Antibody substitutions at the surface of a SnoaL-like protein

The target is a SnoaL-like domain-containing protein from Actinomycetes, possibly a single domain of it. Its binding site spans helices, connecting loops and a stretch of strand.

Target sequence: MTTAVETTLAHFNAWTGGDFEEALRHVSPDVVCDTPNGTLTGPEAYRGFMGPFAASLRSSKLLAAFGDDHQALIMYDAETALVADAPGAELHTVRDGLITSIKIIFDRQPFVEARRS

The binder is an antibody Fv, with this starting sequence: VH: EVQLVESGGGLVQPGGSLRLSCATSGYNFTRNRIHWMRQAPGKGLEWVAGITPGTGHTSHNQRFMDRFTISVDKSTSTAYMQMNSLRAEDTAVYYCARRGVKDIGDSDETGMVWGQGTLVTVSS VL: DIQMTQSPSSLSASVGDRVTITCRASQDINKVLNWYQQKPGKAPKLLIYYANALESGVPSRFSGSGSGTDYTLTISSLQPEDFATYYCQQTFKTPWTFGQGTKVEIK

A model of the two together, with the target as the first chain:
Amino acid sequence: MTTAVETTLAHFNAWTGGDFEEALRHVSPDVVCDTPNGTLTGPEAYRGFMGPFAASLRSSKLLAAFGDDHQALIMYDAETALVADAPGAELHTVRDGLITSIKIIFDRQPFVEARRS
Amino acid sequence: EVQLVESGGGLVQPGGSLRLSCATSGYNFTRNRIHWMRQAPGKGLEWVAGITPGTGHTSHNQRFMDRFTISVDKSTSTAYMQMNSLRAEDTAVYYCARRGVKDIGDSDETGMVWGQGTLVTVSS
Amino acid sequence: DIQMTQSPSSLSASVGDRVTITCRASQDINKVLNWYQQKPGKAPKLLIYYANALESGVPSRFSGSGSGTDYTLTISSLQPEDFATYYCQQTFKTPWTFGQGTKVEIK
């Protein structure tokens, strides 16, 4: 029996460890991902958003993980090629061992500024 | 220092088998995915397969997946590629490589680090 | 599969020259692209990841640019040790694929 936290951590460890394809194995075909930039539906839209972020990653640190049978909440620090300080938080809803809903919160402003440079 | 060292290459007849090894050190083996690439003499590079040591999950280039199997031994931090039913076109230098993302505060090297390669020659 | 097409296949250049190599993907790869340098008998060496991020220890004369489907590696002032074959690689989607390579030769 896999708890929601276990699924979310397997997903987190995969994309932060350079394995985005493994991260996608934990994601439902019907996933909906809410981000500060808008809503993404399906694994390919999610790959288009999160894959490049993962590819740019230099380092990460999980700060906290909490959850119950159905949801998990994580917070982490990240350093990327574009933004040296890119913390994020994610709320996952998990059903049948797959992530069906992702809500991501991060500060958009450093990424906007990095593009102007 | 991150190191990957391939071994197990050699001369083999068509239809034969070889097992390649990729001994690793200097980084968190179970967290970082290992990939096998190959390069035929005078030719370009080709991705063969990858494996996540912690989970055992593999991904394969479909061109090879029925003949090549990859695995890991976590206790020795070593990845393997079993190659069966070898053909002349499989003659190549085989490389292992890993993409690293370190935890904040670690001094491990990041990026894609390649081994020096091991030559497999398939010839009568 | 995502096809990667490099141009040119080879070029001749002198020390000090500015060299430009291009790589075109058959579909948008969102900057998930590496550049490698390979010398004869050696393993490829990563130069650039995420299209324009310089790998640690790589000289600043190397730079990358591009987005979408079109990417460029530039060597601002070619040095003797830069005569090599260069490859682009996408890692956006499996199977991971390489360009066919660009050989940079001494003139």

All structures and binding changes here come from computation, and none is an experimental observation. Numbering runs sequentially along each chain rather than by an antibody scheme. Binder residues are marked VH or VL, and unmarked residues are the target's. Each variant is built on and compared with the parent sequence, meaning the best design so far.

Q: Evaluate VH Val101His + VL Phe92Gln + VL Thr94Asn: is the predicted binding better, worse or equivalent?

A: Much worse. In CDR-H3, VH Val101 rests against Thr16, Leu57 and Ser59, while histidine keeps only Thr16. In CDR-L3, VL Phe92 packs against Arg47 and Gly48 and hydrogen-bonds to Arg47 through its backbone, whereas glutamine only grazes the target. VL Asn94 still meets Glu21, but VL Lys93 loses its salt bridge to Glu44. Lost nonpolar packing is a plausible cause, though no single substitution can be blamed.

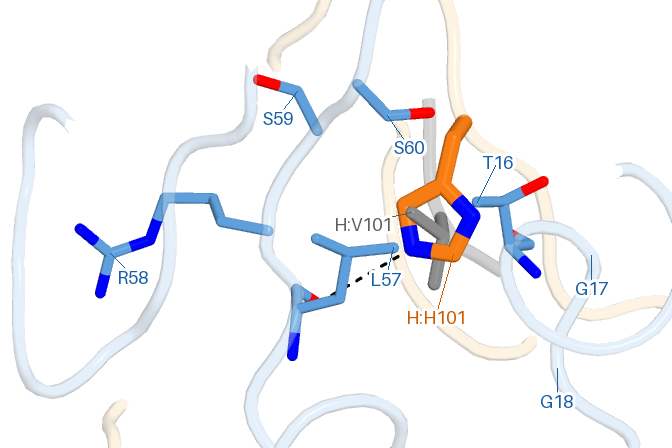
VH Val101His near Thr16, Leu57 and Ser59, with the old side chain gray, the new one orange and target residues blue. In every panel, a dashed line is a polar contact in that particular model; the text counts only contacts that most of the models share.

Q: For VL Tyr50Trp, in which direction is binding predicted to move?

A: Downward. This CDR-L2 tyrosine lies against Pro52 and Ser56. Tryptophan hydrogen-bonds to the Pro52 backbone and spreads over Ala55, Ser56, Ala81 and Leu82. These broader contacts do not explain the decline, although the larger ring may fit less comfortably.

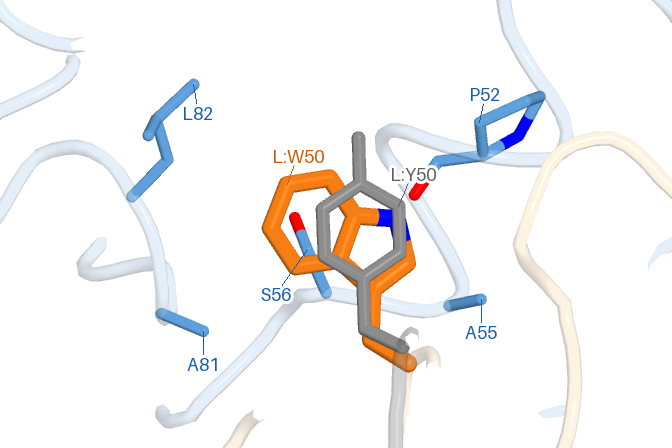
VL Tyr50Trp with Pro52, Ala55, Ser56, Ala81 and Leu82.

Q: Is VH Thr52Ser predicted to bind at least as well as the parent sequence?

A: Yes, and it surpasses it. The CDR-H2 threonine hydrogen-bonds to Asp19. Serine keeps that bond and adds both a hydrogen bond and packing with Glu22. Removing the methyl group probably frees the hydroxyl to sit between these carboxylates. The substitution joins the parent sequence.

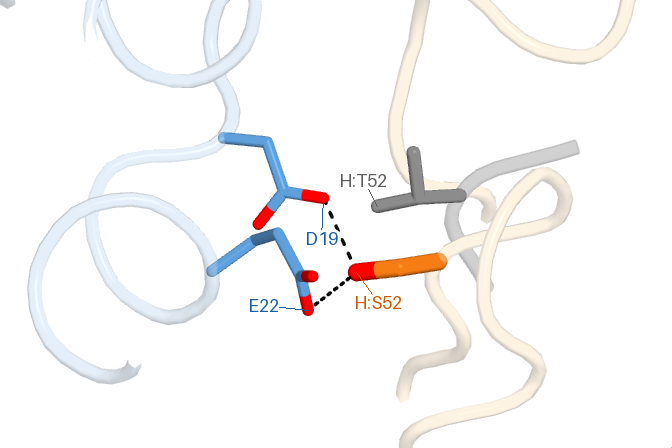
VH Thr52Ser beside Asp19 and Glu22.

Q: Evaluate VH Arg31Ser: a better, worse or equivalent binder in the model?

A: Worse. From CDR-H1, arginine hydrogen-bonds to Thr16 and the Asn13 backbone. Serine only brushes Gly17, and is presumably too short to replace those bonds. VH Lys102 also loses its backbone pairing with Arg58.

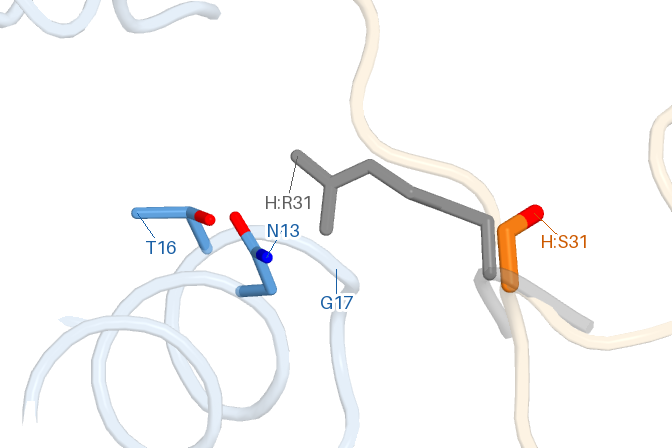
VH Arg31Ser near Asn13, Thr16 and Gly17.

Q: Which way does predicted binding go with VH Arg33Ala?

A: Upward. This CDR-H1 arginine forms a salt bridge with Asp19. Alanine gives that up but still touches Asp19 and gains a backbone-to-backbone hydrogen bond with Gly17. The gain comes despite lost hydrogen bonds from VH Asn32 to Gly17 and from VH Ser52 to Glu22. A small side chain may let the loop settle closer, which could be worth more than the charge pair. The substitution is carried forward.

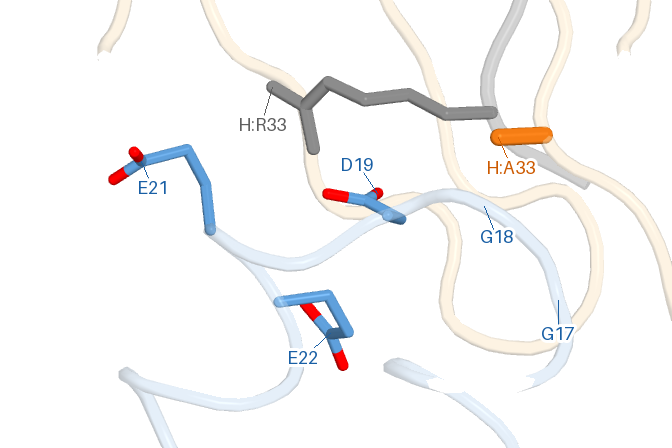
VH Arg33Ala with Gly17, Asp19 and Glu22.

Q: Does VH Ser52His at least equal the parent sequence in predicted binding?

A: No, it falls short. Histidine touches Asp19 and Glu22 but lacks serine's hydrogen bond to Asp19. VH Ala33 also loses its backbone bond to Gly17. The ring seems too bulky for a spot that suits a small hydroxyl.

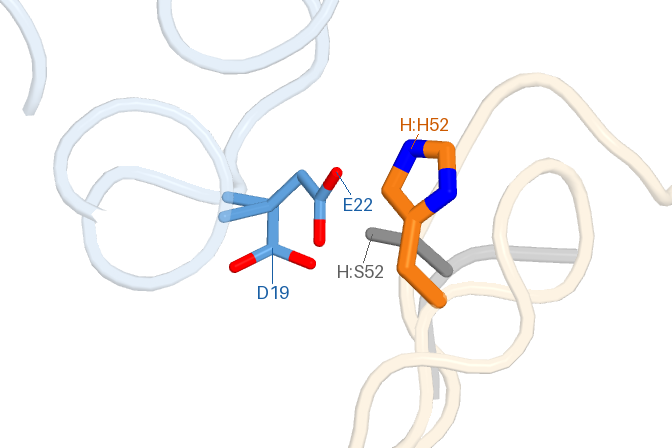
VH Ser52His beside Asp19 and Glu22.

Q: Evaluate VH Ser59Met: is computed binding better, worse or equivalent?

A: Worse. This CDR-H2 serine hardly reaches Glu21 and Arg25, while methionine packs against Glu21. Elsewhere, VH Arg31 loses packing with Asn13 and VH Arg99 loses its bond to the Ala54 backbone. A nonpolar chain beside a carboxylate may offer too little in return.

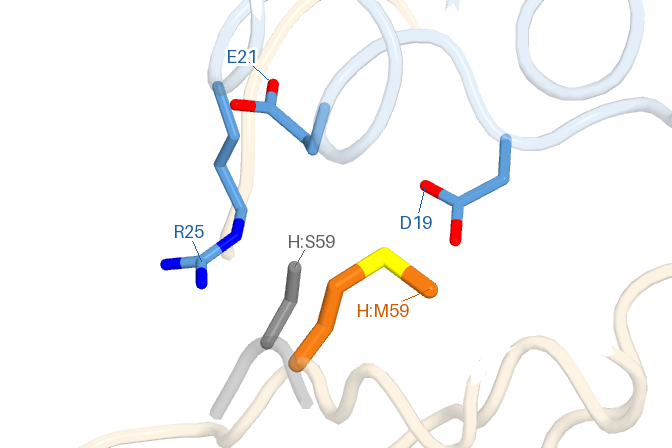
VH Ser59Met near Asp19, Glu21 and Arg25.

Q: For VL Phe92Tyr, what is the direction of any predicted change in binding?

A: There is essentially none, so the parent sequence stays. Tyrosine keeps the backbone hydrogen bond to Arg47 and the packing against Arg47 and Gly48, though it loses contact with Pro52. The shared aromatic ring appears to do the work, with no evident benefit from the hydroxyl.

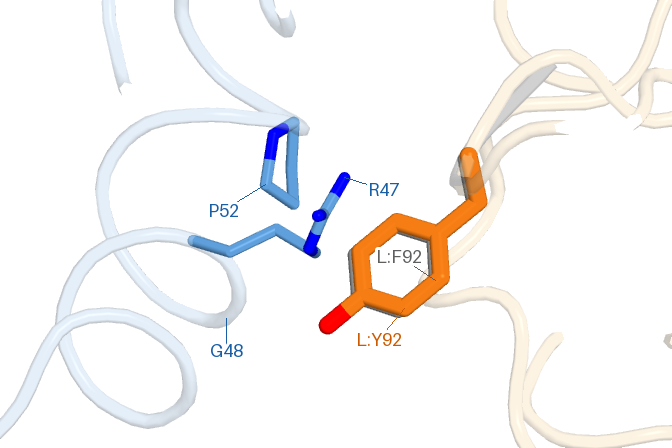
VL Phe92Tyr with Arg47, Gly48 and Pro52.

Q: Is VL Lys93Asp expected to bind at least as well as the parent sequence?

A: No, it falls far short. The CDR-L3 lysine forms a salt bridge with Glu44 and packs against Arg47 despite their shared charge. Aspartate pairs with Arg47 instead, but gives up Glu44 and sits near the negative Glu21. The surrounding acids seem to matter more than the nearby arginine.

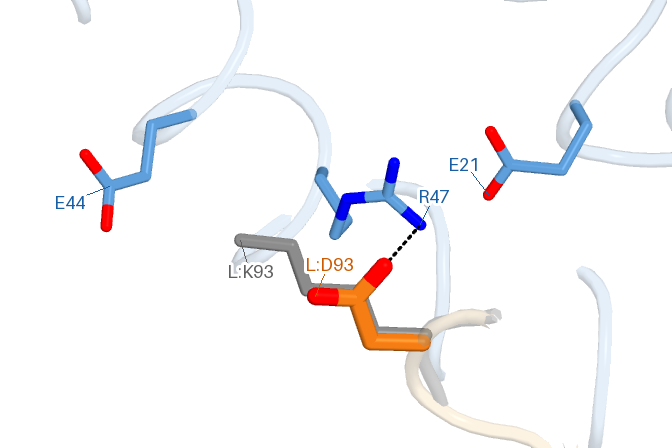
VL Lys93Asp among Glu21, Glu44 and Arg47.

Q: Evaluate VH Arg31Ser + VH Ala33Val + VL Tyr50Ser: better, worse or equivalent by prediction?

A: Much worse. In the parent sequence, these positions hold Asn13 and Thr16, Gly17 and Asp19, and Pro52 and Ser56, respectively. The variant cannot be placed reliably on the target, so its contacts are unknown. VH Arg31Ser is unfavorable alone, but each substitution's share here is unresolved.

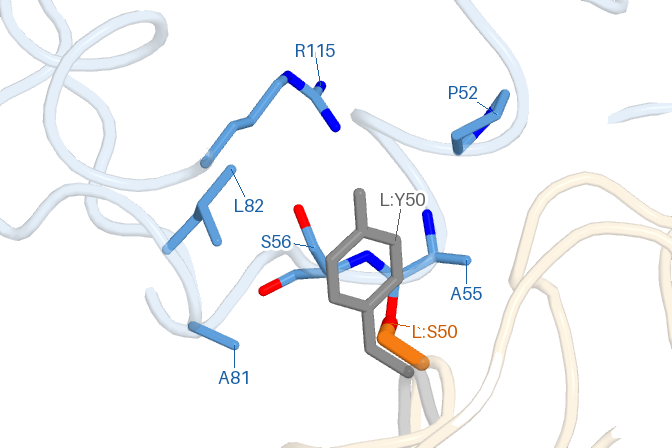
VL Tyr50Ser near Pro52, Ala55 and Ser56, with the variant overlaid on the parent sequence's pose.

Q: In which direction does VL Lys93Glu move modelled binding?

A: Sharply downward. Glutamate still packs against Arg47, but the salt bridge to Glu44 becomes a meeting of like charges. Both acidic replacements fare badly, which suggests that this position needs to complement Glu44.

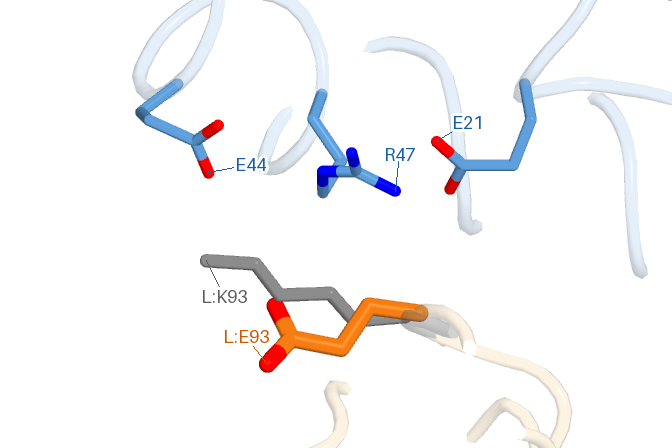
VL Lys93Glu among Glu21, Glu44 and Arg47.

Q: Does VH Ser52Asp match or exceed the parent sequence in predicted binding?

A: No, it falls well below. Serine hydrogen-bonds to Asp19 and touches Glu22, whereas aspartate makes no lasting contact. The binder shifts, and VH Ala33 and VH Thr55 lose their contacts with Gly17 and Glu22, respectively. Repulsion from the target's carboxylates is the likely cause.

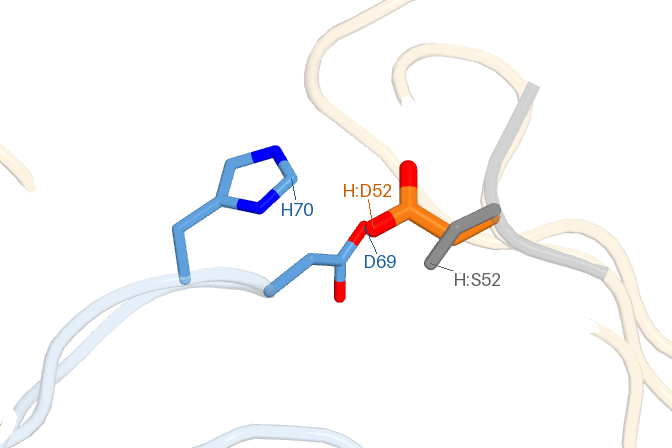
VH Ser52Asp with Asp69 and His70, showing the earlier binder overlaid on the variant's pose.

Q: Evaluate VL Tyr50His: is it a better, worse or equivalent binder in the model?

A: Much worse. Histidine touches Pro52 and Ser56 just as tyrosine does, so the local contacts do not account for the drop. The binder does shift, and VH Thr55 loses packing with Glu22, as does VL Phe92 with Pro52. With a larger and a smaller ring both unfavorable, tyrosine's particular shape may help seat the binder.

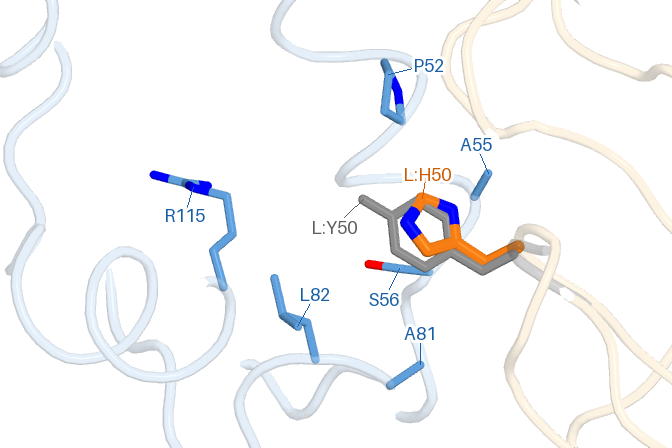
VL Tyr50His near Pro52, Ala55 and Ser56.

Q: For VH Ile51Met, which way is binding predicted to go?

A: It stays about level, and the parent sequence is retained. Both side chains at this CDR-H2 position make only glancing contact with Asp19, so exchanging one nonpolar residue for another probably changes little.

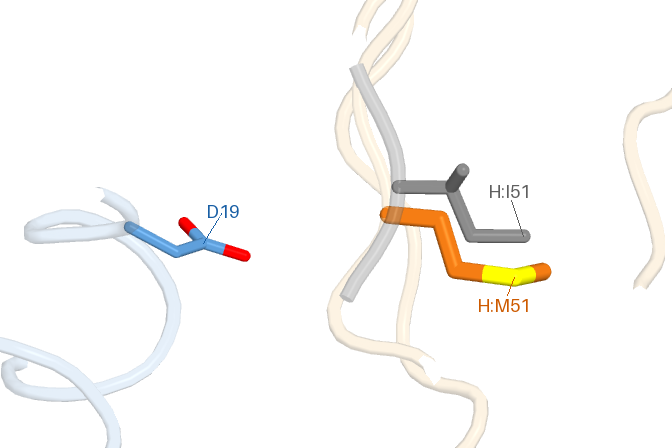
VH Ile51Met near Asp19.

Q: Is VH Lys102Glu computed to bind at least as well as the parent sequence?

A: No, it falls short. The CDR-H3 lysine pairs its backbone with Arg58 and Ser60 along the target strand and packs against Ser59. Glutamate keeps only the Ser60 pairing and forms no salt bridge with Arg58. The side chain may influence how well the loop's backbone lines up.

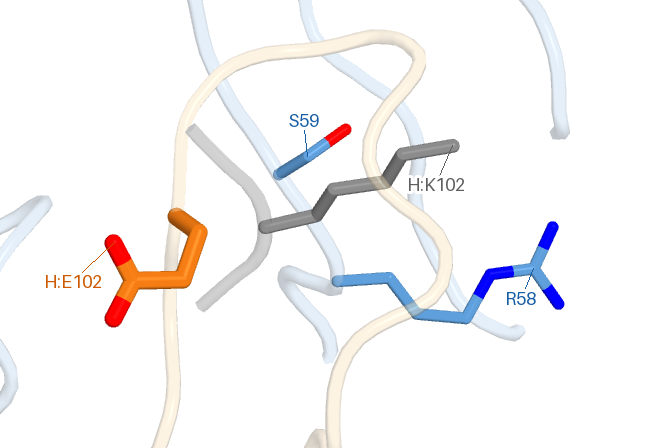
VH Lys102Glu beside Arg58 and Ser59.

Q: Evaluate VH Asp103Asn + VH Ile104Asp + VL Asn30Tyr: is predicted binding better, worse or equivalent?

A: Better. The old CDR-H3 residues only skim the target. VH Asn103 now hydrogen-bonds to Ser60 and the Thr16 backbone, while VH Asp104 pairs its backbone with Ser60 and bonds to the Leu62 backbone. In CDR-L1, VL Tyr30 extends the asparagine's contact with Pro52 to Gly48. Polar groups plausibly suit the strand's exposed backbone, and a ring suits the flat helix surface, but the credit cannot be divided. All three enter the parent sequence.

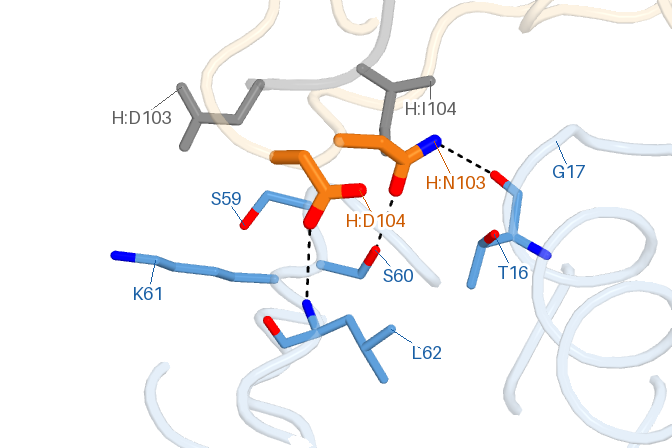
VH Ile104Asp and VH Asp103Asn near Thr16, Ser60 and Leu62, with the earlier binder overlaid on the variant's pose.

Q: In which direction is binding expected to move with VH Thr110Leu + VL Tyr30Ile + VL Tyr50Trp?

A: Steeply downward. In the parent sequence, VH Thr110 of CDR-H3 scarcely meets Arg58, while VL Tyr30 and VL Tyr50 both lie against Pro52. The variant has no dependable placement from which to read contacts. Disturbing both rings may be responsible, but only VL Tyr50Trp has been shown to be unfavorable alone.

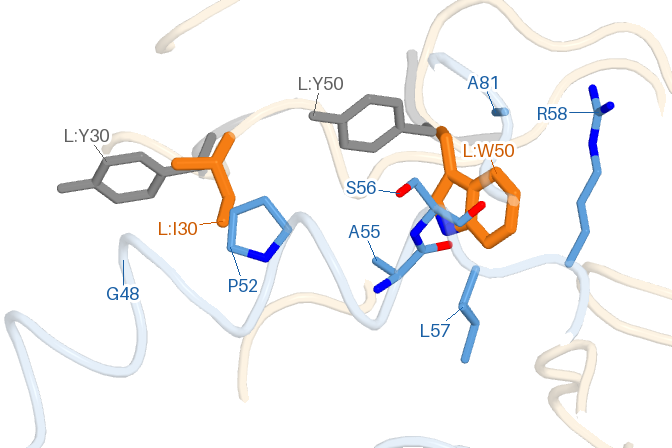
VL Tyr50Trp and VL Tyr30Ile near Gly48, Pro52 and Ser56, with the variant overlaid on the parent sequence's pose.

The best design overall carries VH Arg33Ala + VH Thr52Ser + VH Asp103Asn + VH Ile104Asp + VL Asn30Tyr. It is predicted to bind far better than the starting Fv, with a confidently modelled interface.

Final sequence: VH: EVQLVESGGGLVQPGGSLRLSCATSGYNFTRNAIHWMRQAPGKGLEWVAGISPGTGHTSHNQRFMDRFTISVDKSTSTAYMQMNSLRAEDTAVYYCARRGVKNDGDSDETGMVWGQGTLVTVSS VL: DIQMTQSPSSLSASVGDRVTITCRASQDIYKVLNWYQQKPGKAPKLLIYYANALESGVPSRFSGSGSGTDYTLTISSLQPEDFATYYCQQTFKTPWTFGQGTKVEIK

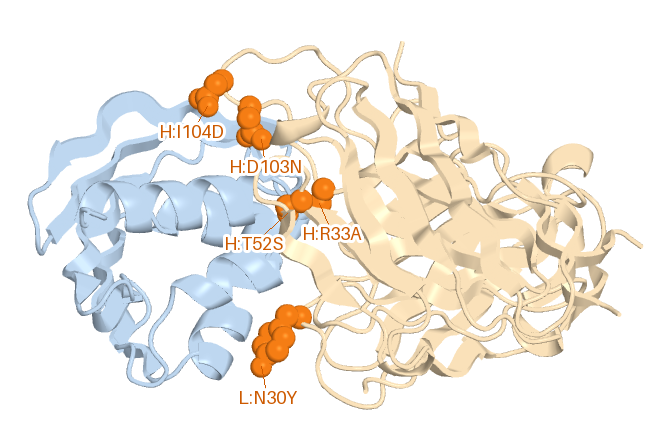
The whole final complex, with the target pale blue, the binder pale orange and side chains that differ from the start as orange spheres.

Around Asn13 to Glu22, the predictions favor a long hydrogen-bond donor at VH Arg31, a small residue at VH Ala33 and a compact hydroxyl at VH Ser52. Along the Arg58 to Leu62 strand, they favor backbone pairing by VH Lys102, with polar VH Asn103 and VH Asp104 beside it, although those two are supported only in combination with VL Tyr30. VH Val101 packs nearby, and VH Arg99 bonds to the backbone of Ala54, Ala55 and Leu57.

Across Arg47 to Ser56, the predictions favor aromatic cover: tyrosine specifically at VL position 50, phenylalanine or tyrosine at VL position 92, and probably VL Tyr30. VL Lys93 supplies the positive partner for Glu44. They disfavor acids at VH positions 52 and 102 and VL position 93, bulky replacements at VH positions 52 and 59, and a short side chain at VH position 31. An extra contact or salt bridge is not enough by itself to improve predicted binding.